A nanobody against a bacterial acyl-CoA thioesterase

The surface this nanobody covers is a stretch of exposed beta strand, flanked by a helix and by loops, on an acyl-CoA thioesterase from Verrucomicrobiota. All structures and outcomes here come from computational prediction, and real binding may differ.

Target sequence: MRDQPRGELVIQTIAMPKDTNANGDIFGGWVTSQMDLGSGILAAKTAHARVVTVAMEGMSFLEPVRVGDTVSCYARVEKIGRTSMTIPVEVWVTRHMTGEERRVTHGVFTLVAVDESGSPNLERRTNDRVRMKRPLQRFSASTI

Starting nanobody: EVQLVESGGGLVQAGGSLRLSCVASGIISGLDRMAWYRQPPGNERDWVATIYDTYTYYADSVKGRFTVSRDNAKNTLYLQMNSLEPEDTATYYCWDQGRRIWGQGTLVTVSS

Here is the predicted structure of the unmutated complex.
Amino acid sequence: MRDQPRGELVIQTIAMPKDTNANGDIFGGWVTSQMDLGSGILAAKTAHARVVTVAMEGMSFLEPVRVGDTVSCYARVEKIGRTSMTIPVEVWVTRHMTGEERRVTHGVFTLVAVDESGSPNLERRTNDRVRMKRPLQRFSASTI
Amino acid sequence: EVQLVESGGGLVQAGGSLRLSCVASGIISGLDRMAWYRQPPGNERDWVATIYDTYTYYADSVKGRFTVSRDNAKNTLYLQMNSLEPEDTATYYCWDQGRRIWGQGTLVTVSS
């Protein structure tokens, strides 16, 4: 029995030499940027709006990411507030040489929905932009 | 290239106040999300407060005690910390979310 990723796959890429420090280790900042991008993808899909990240919390770097790893970010919407979404993110790798799958990082991102001007929809008289349903699992054939 | 330099940390008695500053140098103008994080001794870095445009967001542990603000003419981010508690002891870091750049940190020690 194996641990399984929780959430939707939002990023899948390969860690490349350009993302390393002088010792050949993948920067934690690069991993964080993948998590931020991935959480943004899910948040924007959930809110049907532009989003901005306002907080990153509980960041744990459990194991290094290595050049050649397939890096997979999984995100889920844990909580929806007025304009905000709380999105836990897990980072899993598939090791290049062995095929071993491991969770290497996790953290919690808070993103807010914003309008086209970049303003959060937090004004006293409107807050409906943050109540989102789960994304549809399939596309309607009648709209094609 | 952007550099962030924090200042204003120091030793303060519980119940006291401090104001932290973060000066950005080499900044290209534009919309930025700026934030304060803190790292208590021996612990992970925790989010404190964010300013986005004129909107502010706070961690529950600091709401009502801390205020984040920005002076765009001076490229300076502030954190006003009131009613300080020993649990606020940490190195405080300025963060540019858009560029994903940290400052060097400034140490705040709150004695009981």

Residues are numbered sequentially along each chain, not by an antibody scheme. Every swap is in the binder, and each mutant is built on and compared with the reference, the best design so far.

Binder Thr50, in CDR2, packs against target Val54 and hydrogen-bonds to its backbone. Does T50S impair binding? Yes, predicted binding is greatly impaired. Serine keeps both contacts, although binder Tyr52 loses touch with target Pro120. Threonine's methyl group may help seat the loop, but the contacts hardly explain so large a drop.

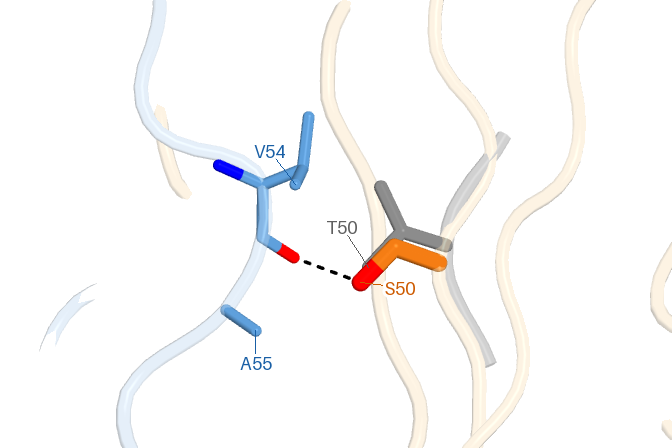
T50S beside target Val54 and Ala55, with the old side chain gray, the new one orange and target residues blue. In every panel, a dashed line is a polar contact in that particular model; the text counts only contacts that most of the models share.

Binder Arg33, in CDR1, rests on target Val52, and binder Tyr55, in CDR2, on target Pro120. What is your call on R33L+Y55R: keep, cut or indifferent? Cut; predicted binding worsens sharply. The model cannot place this mutant with confidence. Arginine may be a poor partner for the proline ring, but either swap could be responsible.

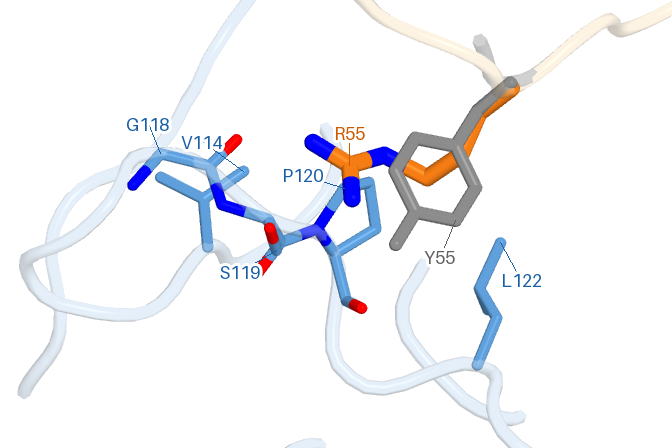
Y55R, laid onto the reference pose, near target Gly118, Ser119 and Pro120.

Binder Arg100, in CDR3, lies against target Ser33 and forms a salt bridge with target Asp36 on the helix. Which binds more tightly, the R100Y mutant or the reference? The mutant, by prediction, and it becomes the new reference. Tyrosine packs against both helix residues and hydrogen-bonds to Asp36, while the pose shifts and binder Tyr57 leaves target Val112. A rigid ring with a polar tip may cover this helix better than a flexible charged chain.

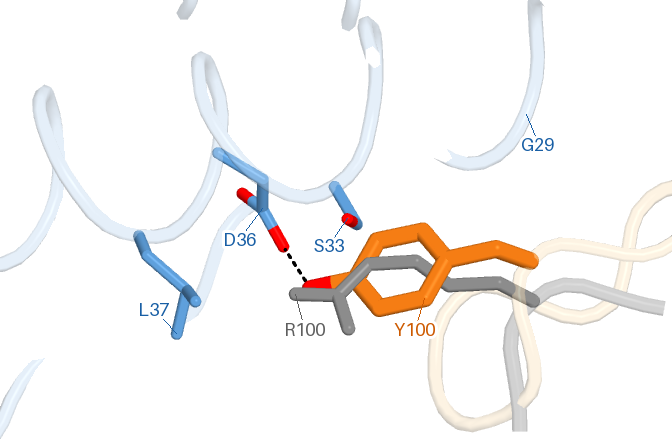
R100Y with target Gly29, Ser33, Asp36 and Leu37.

Binder Tyr100 now touches target Ser33 and Asp36. Is it true that Y100V would leave binding unaffected? No, binding is predicted to drop steeply. No reliable pose emerges. Valine is probably too short to span the same surface, and it has no hydroxyl to offer the aspartate.

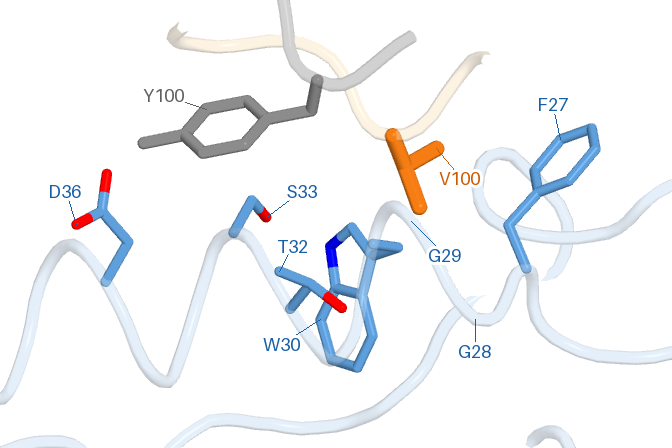
Y100V, laid onto the reference pose, facing target Gly29, Thr32, Ser33 and Asp36.

Binder Tyr52, in CDR2, contacts target Val52, Val114 and Gly118 and hydrogen-bonds to the glycine's backbone; binder Arg33 also touches that Val52. Does R33D+Y52G gain or lose affinity? It loses a great deal of predicted affinity. The placement becomes uncertain. Glycine removes the whole ring and aspartate reverses a charge beside a nonpolar residue, so both are plausible causes.

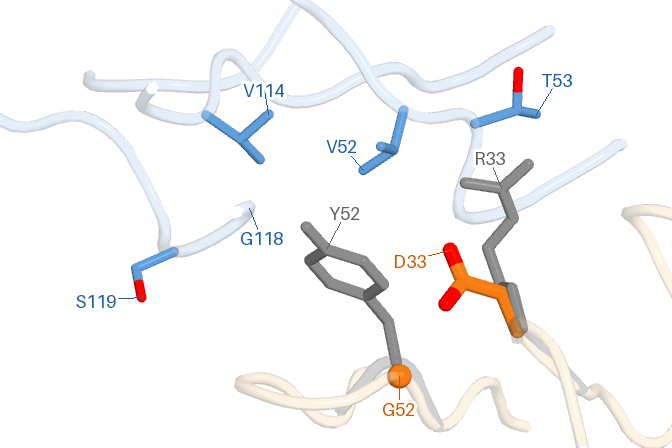
R33D+Y52G, laid onto the reference pose, near target Val52, Val114 and Gly118.

In CDR2, binder Tyr57 packs against target Val54 and Ile144, while binder Tyr58 has no consistent partner. Does Y57M+Y58L impair binding? Yes, severely, according to the prediction. The model settles on no dependable complex. Losing the ring at 57 is the likelier cause, since that one touches the target, though the pair cannot prove it.

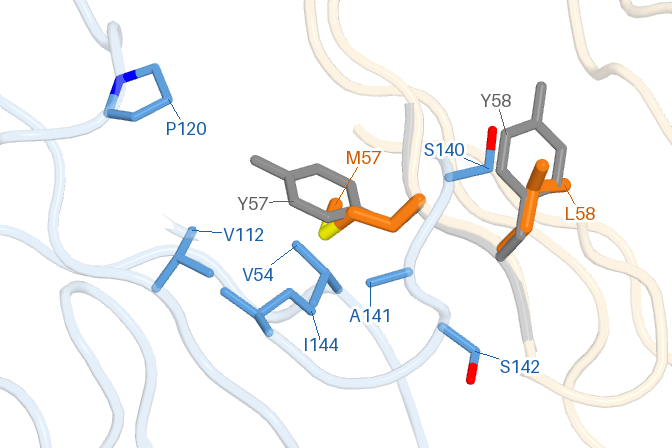
Y57M+Y58L, laid onto the reference pose, near target Val54, Val112 and Ile144.

Binder Tyr55 lies on target Ser119 and Pro120, and binder Tyr100 on target Ser33 and Asp36. Keep, cut or indifferent for Y55D+Y100R? Cut; predicted binding worsens. In a shifted pose, Asp55 retains only the proline contact and Arg100 restores the salt bridge to Asp36. Undoing the earlier tyrosine swap probably costs something, leaving the aspartate's share unknown.

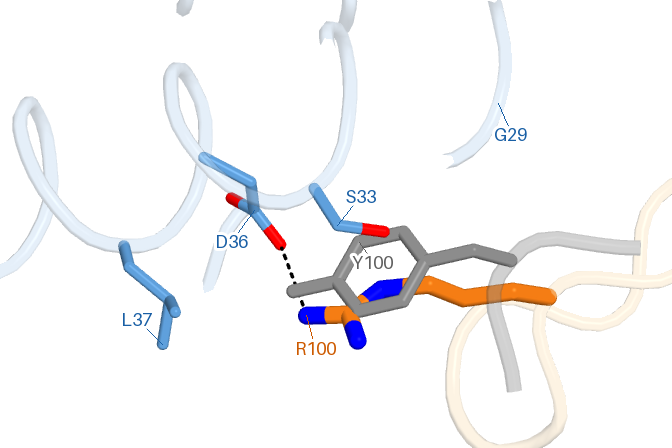
Y100R with target Gly29, Ser33, Asp36 and Leu37.

Binder Tyr57 sits against target Val54 and Ile144. Which is the tighter binder, the Y57D mutant or the reference? The reference, by a wide predicted margin. The mutant has no convincing pose. A short, charged side chain probably cannot replace a broad ring on these hydrophobic residues, and burying it would mean stripping away its water.

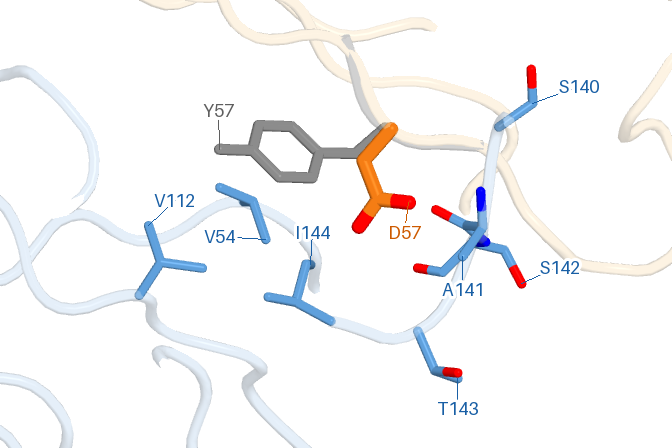
Y57D, laid onto the reference pose, near target Val54, Val112 and Ile144.

Binder Tyr55 covers target Ser119 and Pro120, and binder Tyr58 makes no lasting contact. Would Y55T+Y58L leave binding unaffected? No, predicted binding rises, and both swaps enter the reference. Thr55 packs on Pro120 and hydrogen-bonds to the backbone of target Gly118, while Leu58 only grazes target Ser140.

As the pose shifts, binder Tyr52 gives up its own bond to Gly118, binder Tyr57 regains target Val112, and binder Trp47 trades target Glu57 for packing on Val54. A small hydroxyl-bearing residue may let CDR2 settle better against the target loop, but neither swap is tested alone.

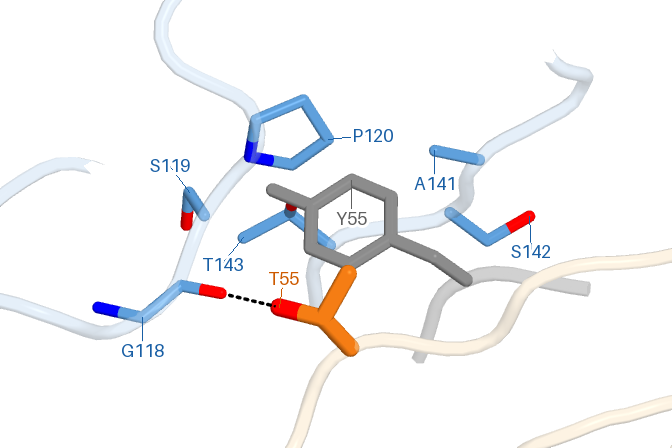
Y55T with target Gly118, Ser119 and Pro120.

Binder Arg33 now has no regular partner, and binder Tyr100 packs on target Ser33 and Asp36, hydrogen-bonding to the latter. Does R33S+Y100F gain or lose affinity? It loses heavily in the prediction. Ser33 of the binder makes no steady contact either, and Phe100 keeps the packing without the hydrogen bond. The pose moves, and binder Thr50, Tyr52 and Tyr57 lose packing on target Val54, Val52 and Val112, respectively. The missing hydroxyl is a likely culprit, though an indirect role for the arginine remains possible.

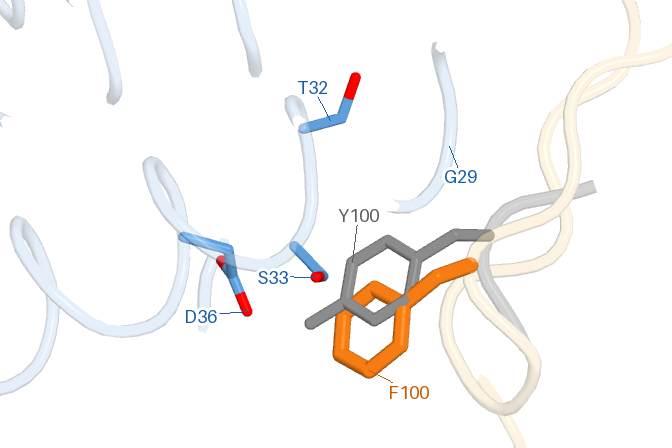
Y100F with target Gly29, Thr32, Ser33 and Asp36.

Binder Thr50 holds target Val54, and binder Tyr57 now nestles among target Val54, Val112, Pro120 and Ala141. Does T50M+Y57W impair binding? Yes, a large loss is predicted. The complex is no longer modelled with confidence. Both replacements are larger and may crowd each other around Val54, and methionine cannot reproduce threonine's hydroxyl bond.

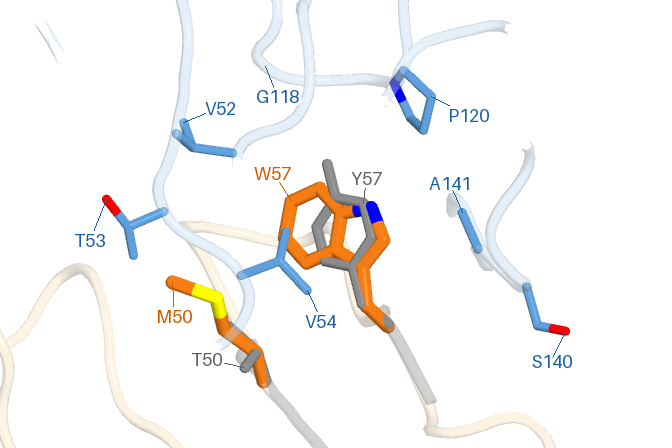
T50M+Y57W, laid onto the reference pose, near target Val54, Pro120 and Ala141.

Binder Tyr100 still leans on target Ser33 and bonds to Asp36. What is your call on Y100L: keep, cut or indifferent? Cut; predicted binding is far weaker. Leucine yields no trustworthy pose. It reaches farther than valine but has neither a flat ring nor a hydrogen-bond donor, which suggests that hydrophobic bulk is not enough here.

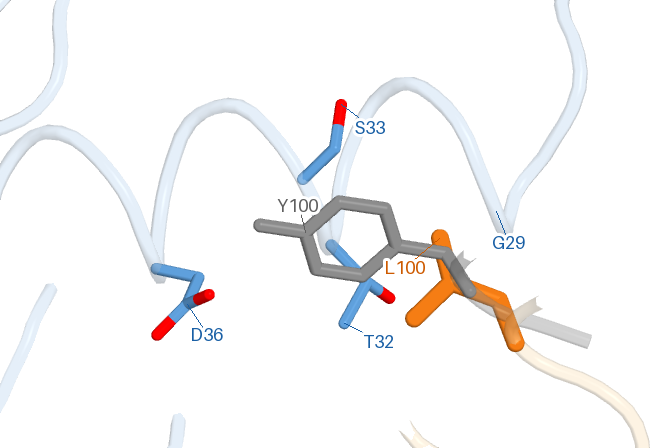
Y100L with target Gly29, Thr32, Ser33 and Asp36.

Binder Thr55 bonds to the backbone of target Gly118 and touches Pro120, while binder Leu58 brushes target Ser140. Which binds more tightly, the T55S+L58E mutant or the reference? Neither; they look about equivalent in the prediction, so the reference stays. The pose shifts, Ser55 only skims target Gly118, Ser119 and Pro120, and Glu58 has no stable contact. Apparently neither the bond from 55 nor the leucine at 58 is essential.

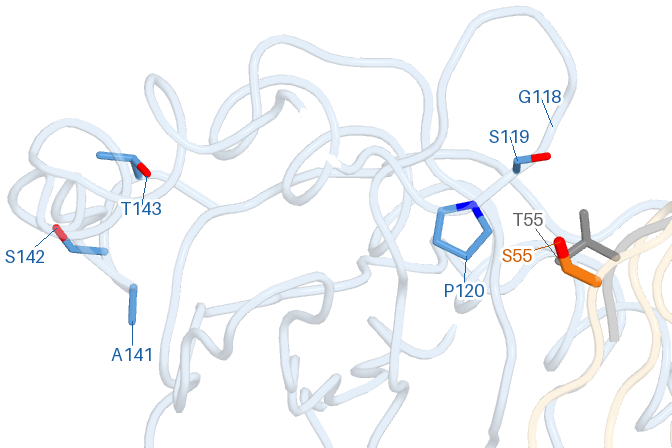
T55S with target Gly118, Ser119 and Pro120.

Binder Tyr52 now hydrogen-bonds to target Arg50 and packs on target Val52 and Gly118; binder Tyr100 meets target Ser33 and Asp36. Is it true that Y52R+Y100Q would leave binding unaffected? No, predicted binding falls a long way. No pose is well supported. The new arginine may be repelled by the target's Arg50, and glutamine lacks tyrosine's broad face, but their effects cannot be separated.

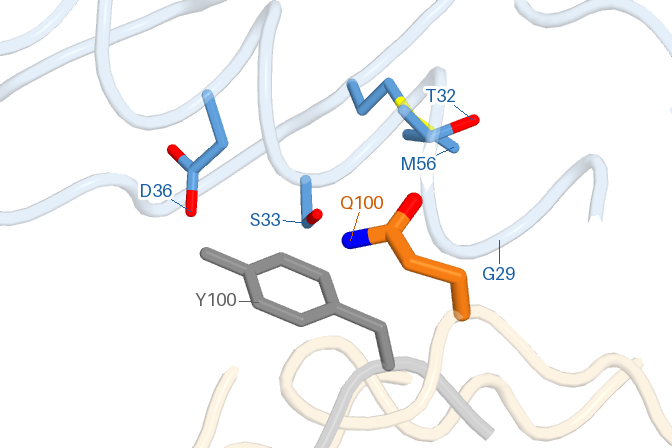
Y100Q with target Thr32, Ser33, Asp36 and Met56.

Binder Thr50 fits against target Val54, bonding to its backbone. Does the T50F mutant gain or lose affinity? It loses much of its predicted affinity. The nanobody adopts a different pose, with Phe50 against target Pro17 and Val67. The ring probably cannot fit where threonine sat, and it has no hydroxyl for the strand.

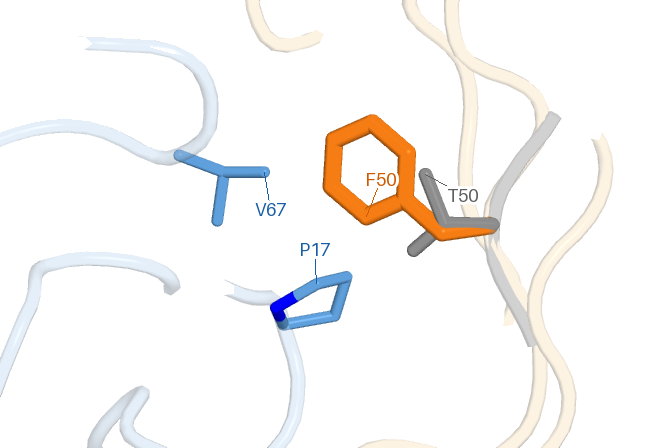
T50F near target Pro17 and Val67, with the old binder laid onto the new pose.

Binder Tyr57 is surrounded by target Val54, Val112, Pro120 and Ala141. Does Y57N impair binding? Yes, modelled binding is badly impaired. The mutant's position is unresolved. Asparagine is uncharged yet fares poorly like aspartate, so lost ring packing probably matters beyond any effect of charge.

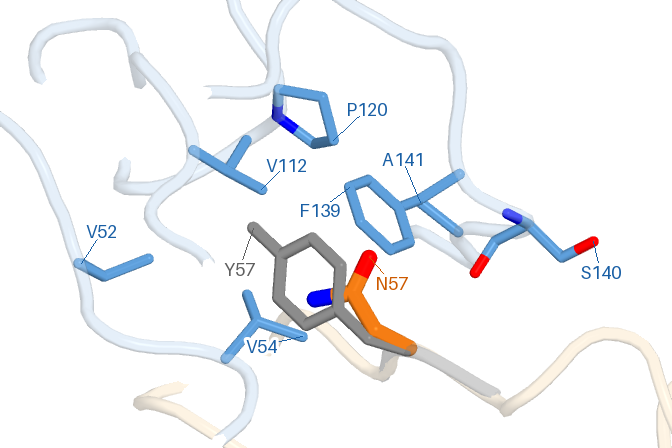
Y57N, laid onto the reference pose, near target Val54, Val112, Pro120 and Ala141.

Binder Thr50 and Tyr57 both touch target Val54, the threonine bonding to its backbone and the tyrosine also reaching target Val112, Pro120 and Ala141. Keep, cut or indifferent for T50I+Y57I? Cut; predicted binding worsens greatly. The model finds no secure arrangement. Isoleucine keeps threonine's branching without its hydroxyl and is a poor match for tyrosine's flat shape; either could explain the loss.

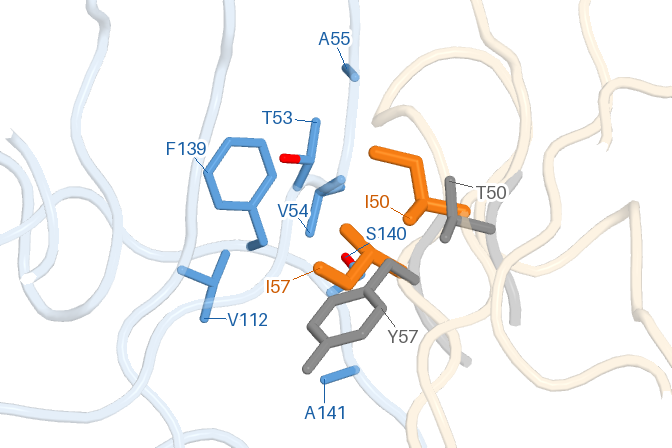
T50I+Y57I, laid onto the reference pose, near target Val54, Val112 and Ala141.

The best design overall carries Y55T+Y58L+R100Y. It is predicted to bind far better than the starting nanobody, with a confidently modelled interface.

Final nanobody: EVQLVESGGGLVQAGGSLRLSCVASGIISGLDRMAWYRQPPGNERDWVATIYDTTTYLADSVKGRFTVSRDNAKNTLYLQMNSLEPEDTATYYCWDQGRYIWGQGTLVTVSS

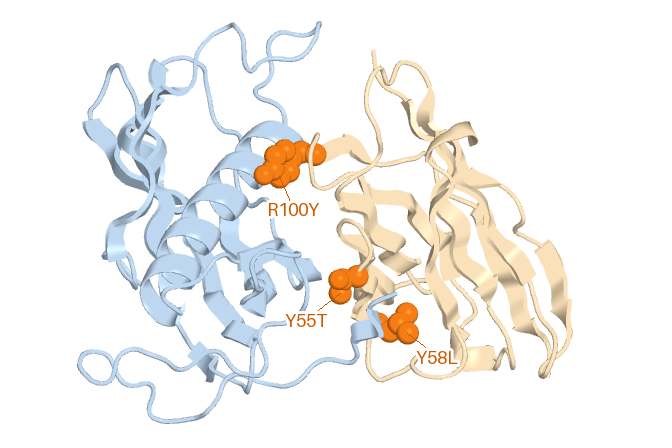
The final complex, with the target pale blue, the binder pale orange and side chains that differ from the start as orange spheres.

The predictions favor a binder that hydrogen-bonds to the target's exposed strand and covers the hydrophobic side chains around it. Binder Tyr37 bonds to the backbone of target Met56, and binder Trp47 and Thr50 to that of target Val54, while binder Trp95 packs on target Thr32 and Met56. Of these only position 50 is varied, and it favors threonine, small and branched with a hydroxyl, over both serine and larger nonpolar residues.

The predictions also favor tyrosine at binder position 57, filling the patch of target Val54, Val112, Pro120 and Ala141, and at 100, where a ring and a hydroxyl meet target Ser33 and Asp36. Binder Tyr52 looks worth keeping, although it is only changed in pairs. Threonine or serine suits binder position 55, and 58 appears tolerant. The changes to avoid, on these predictions, are resizing Thr50, putting short polar residues at 57, and replacing Tyr100 with an aliphatic side chain.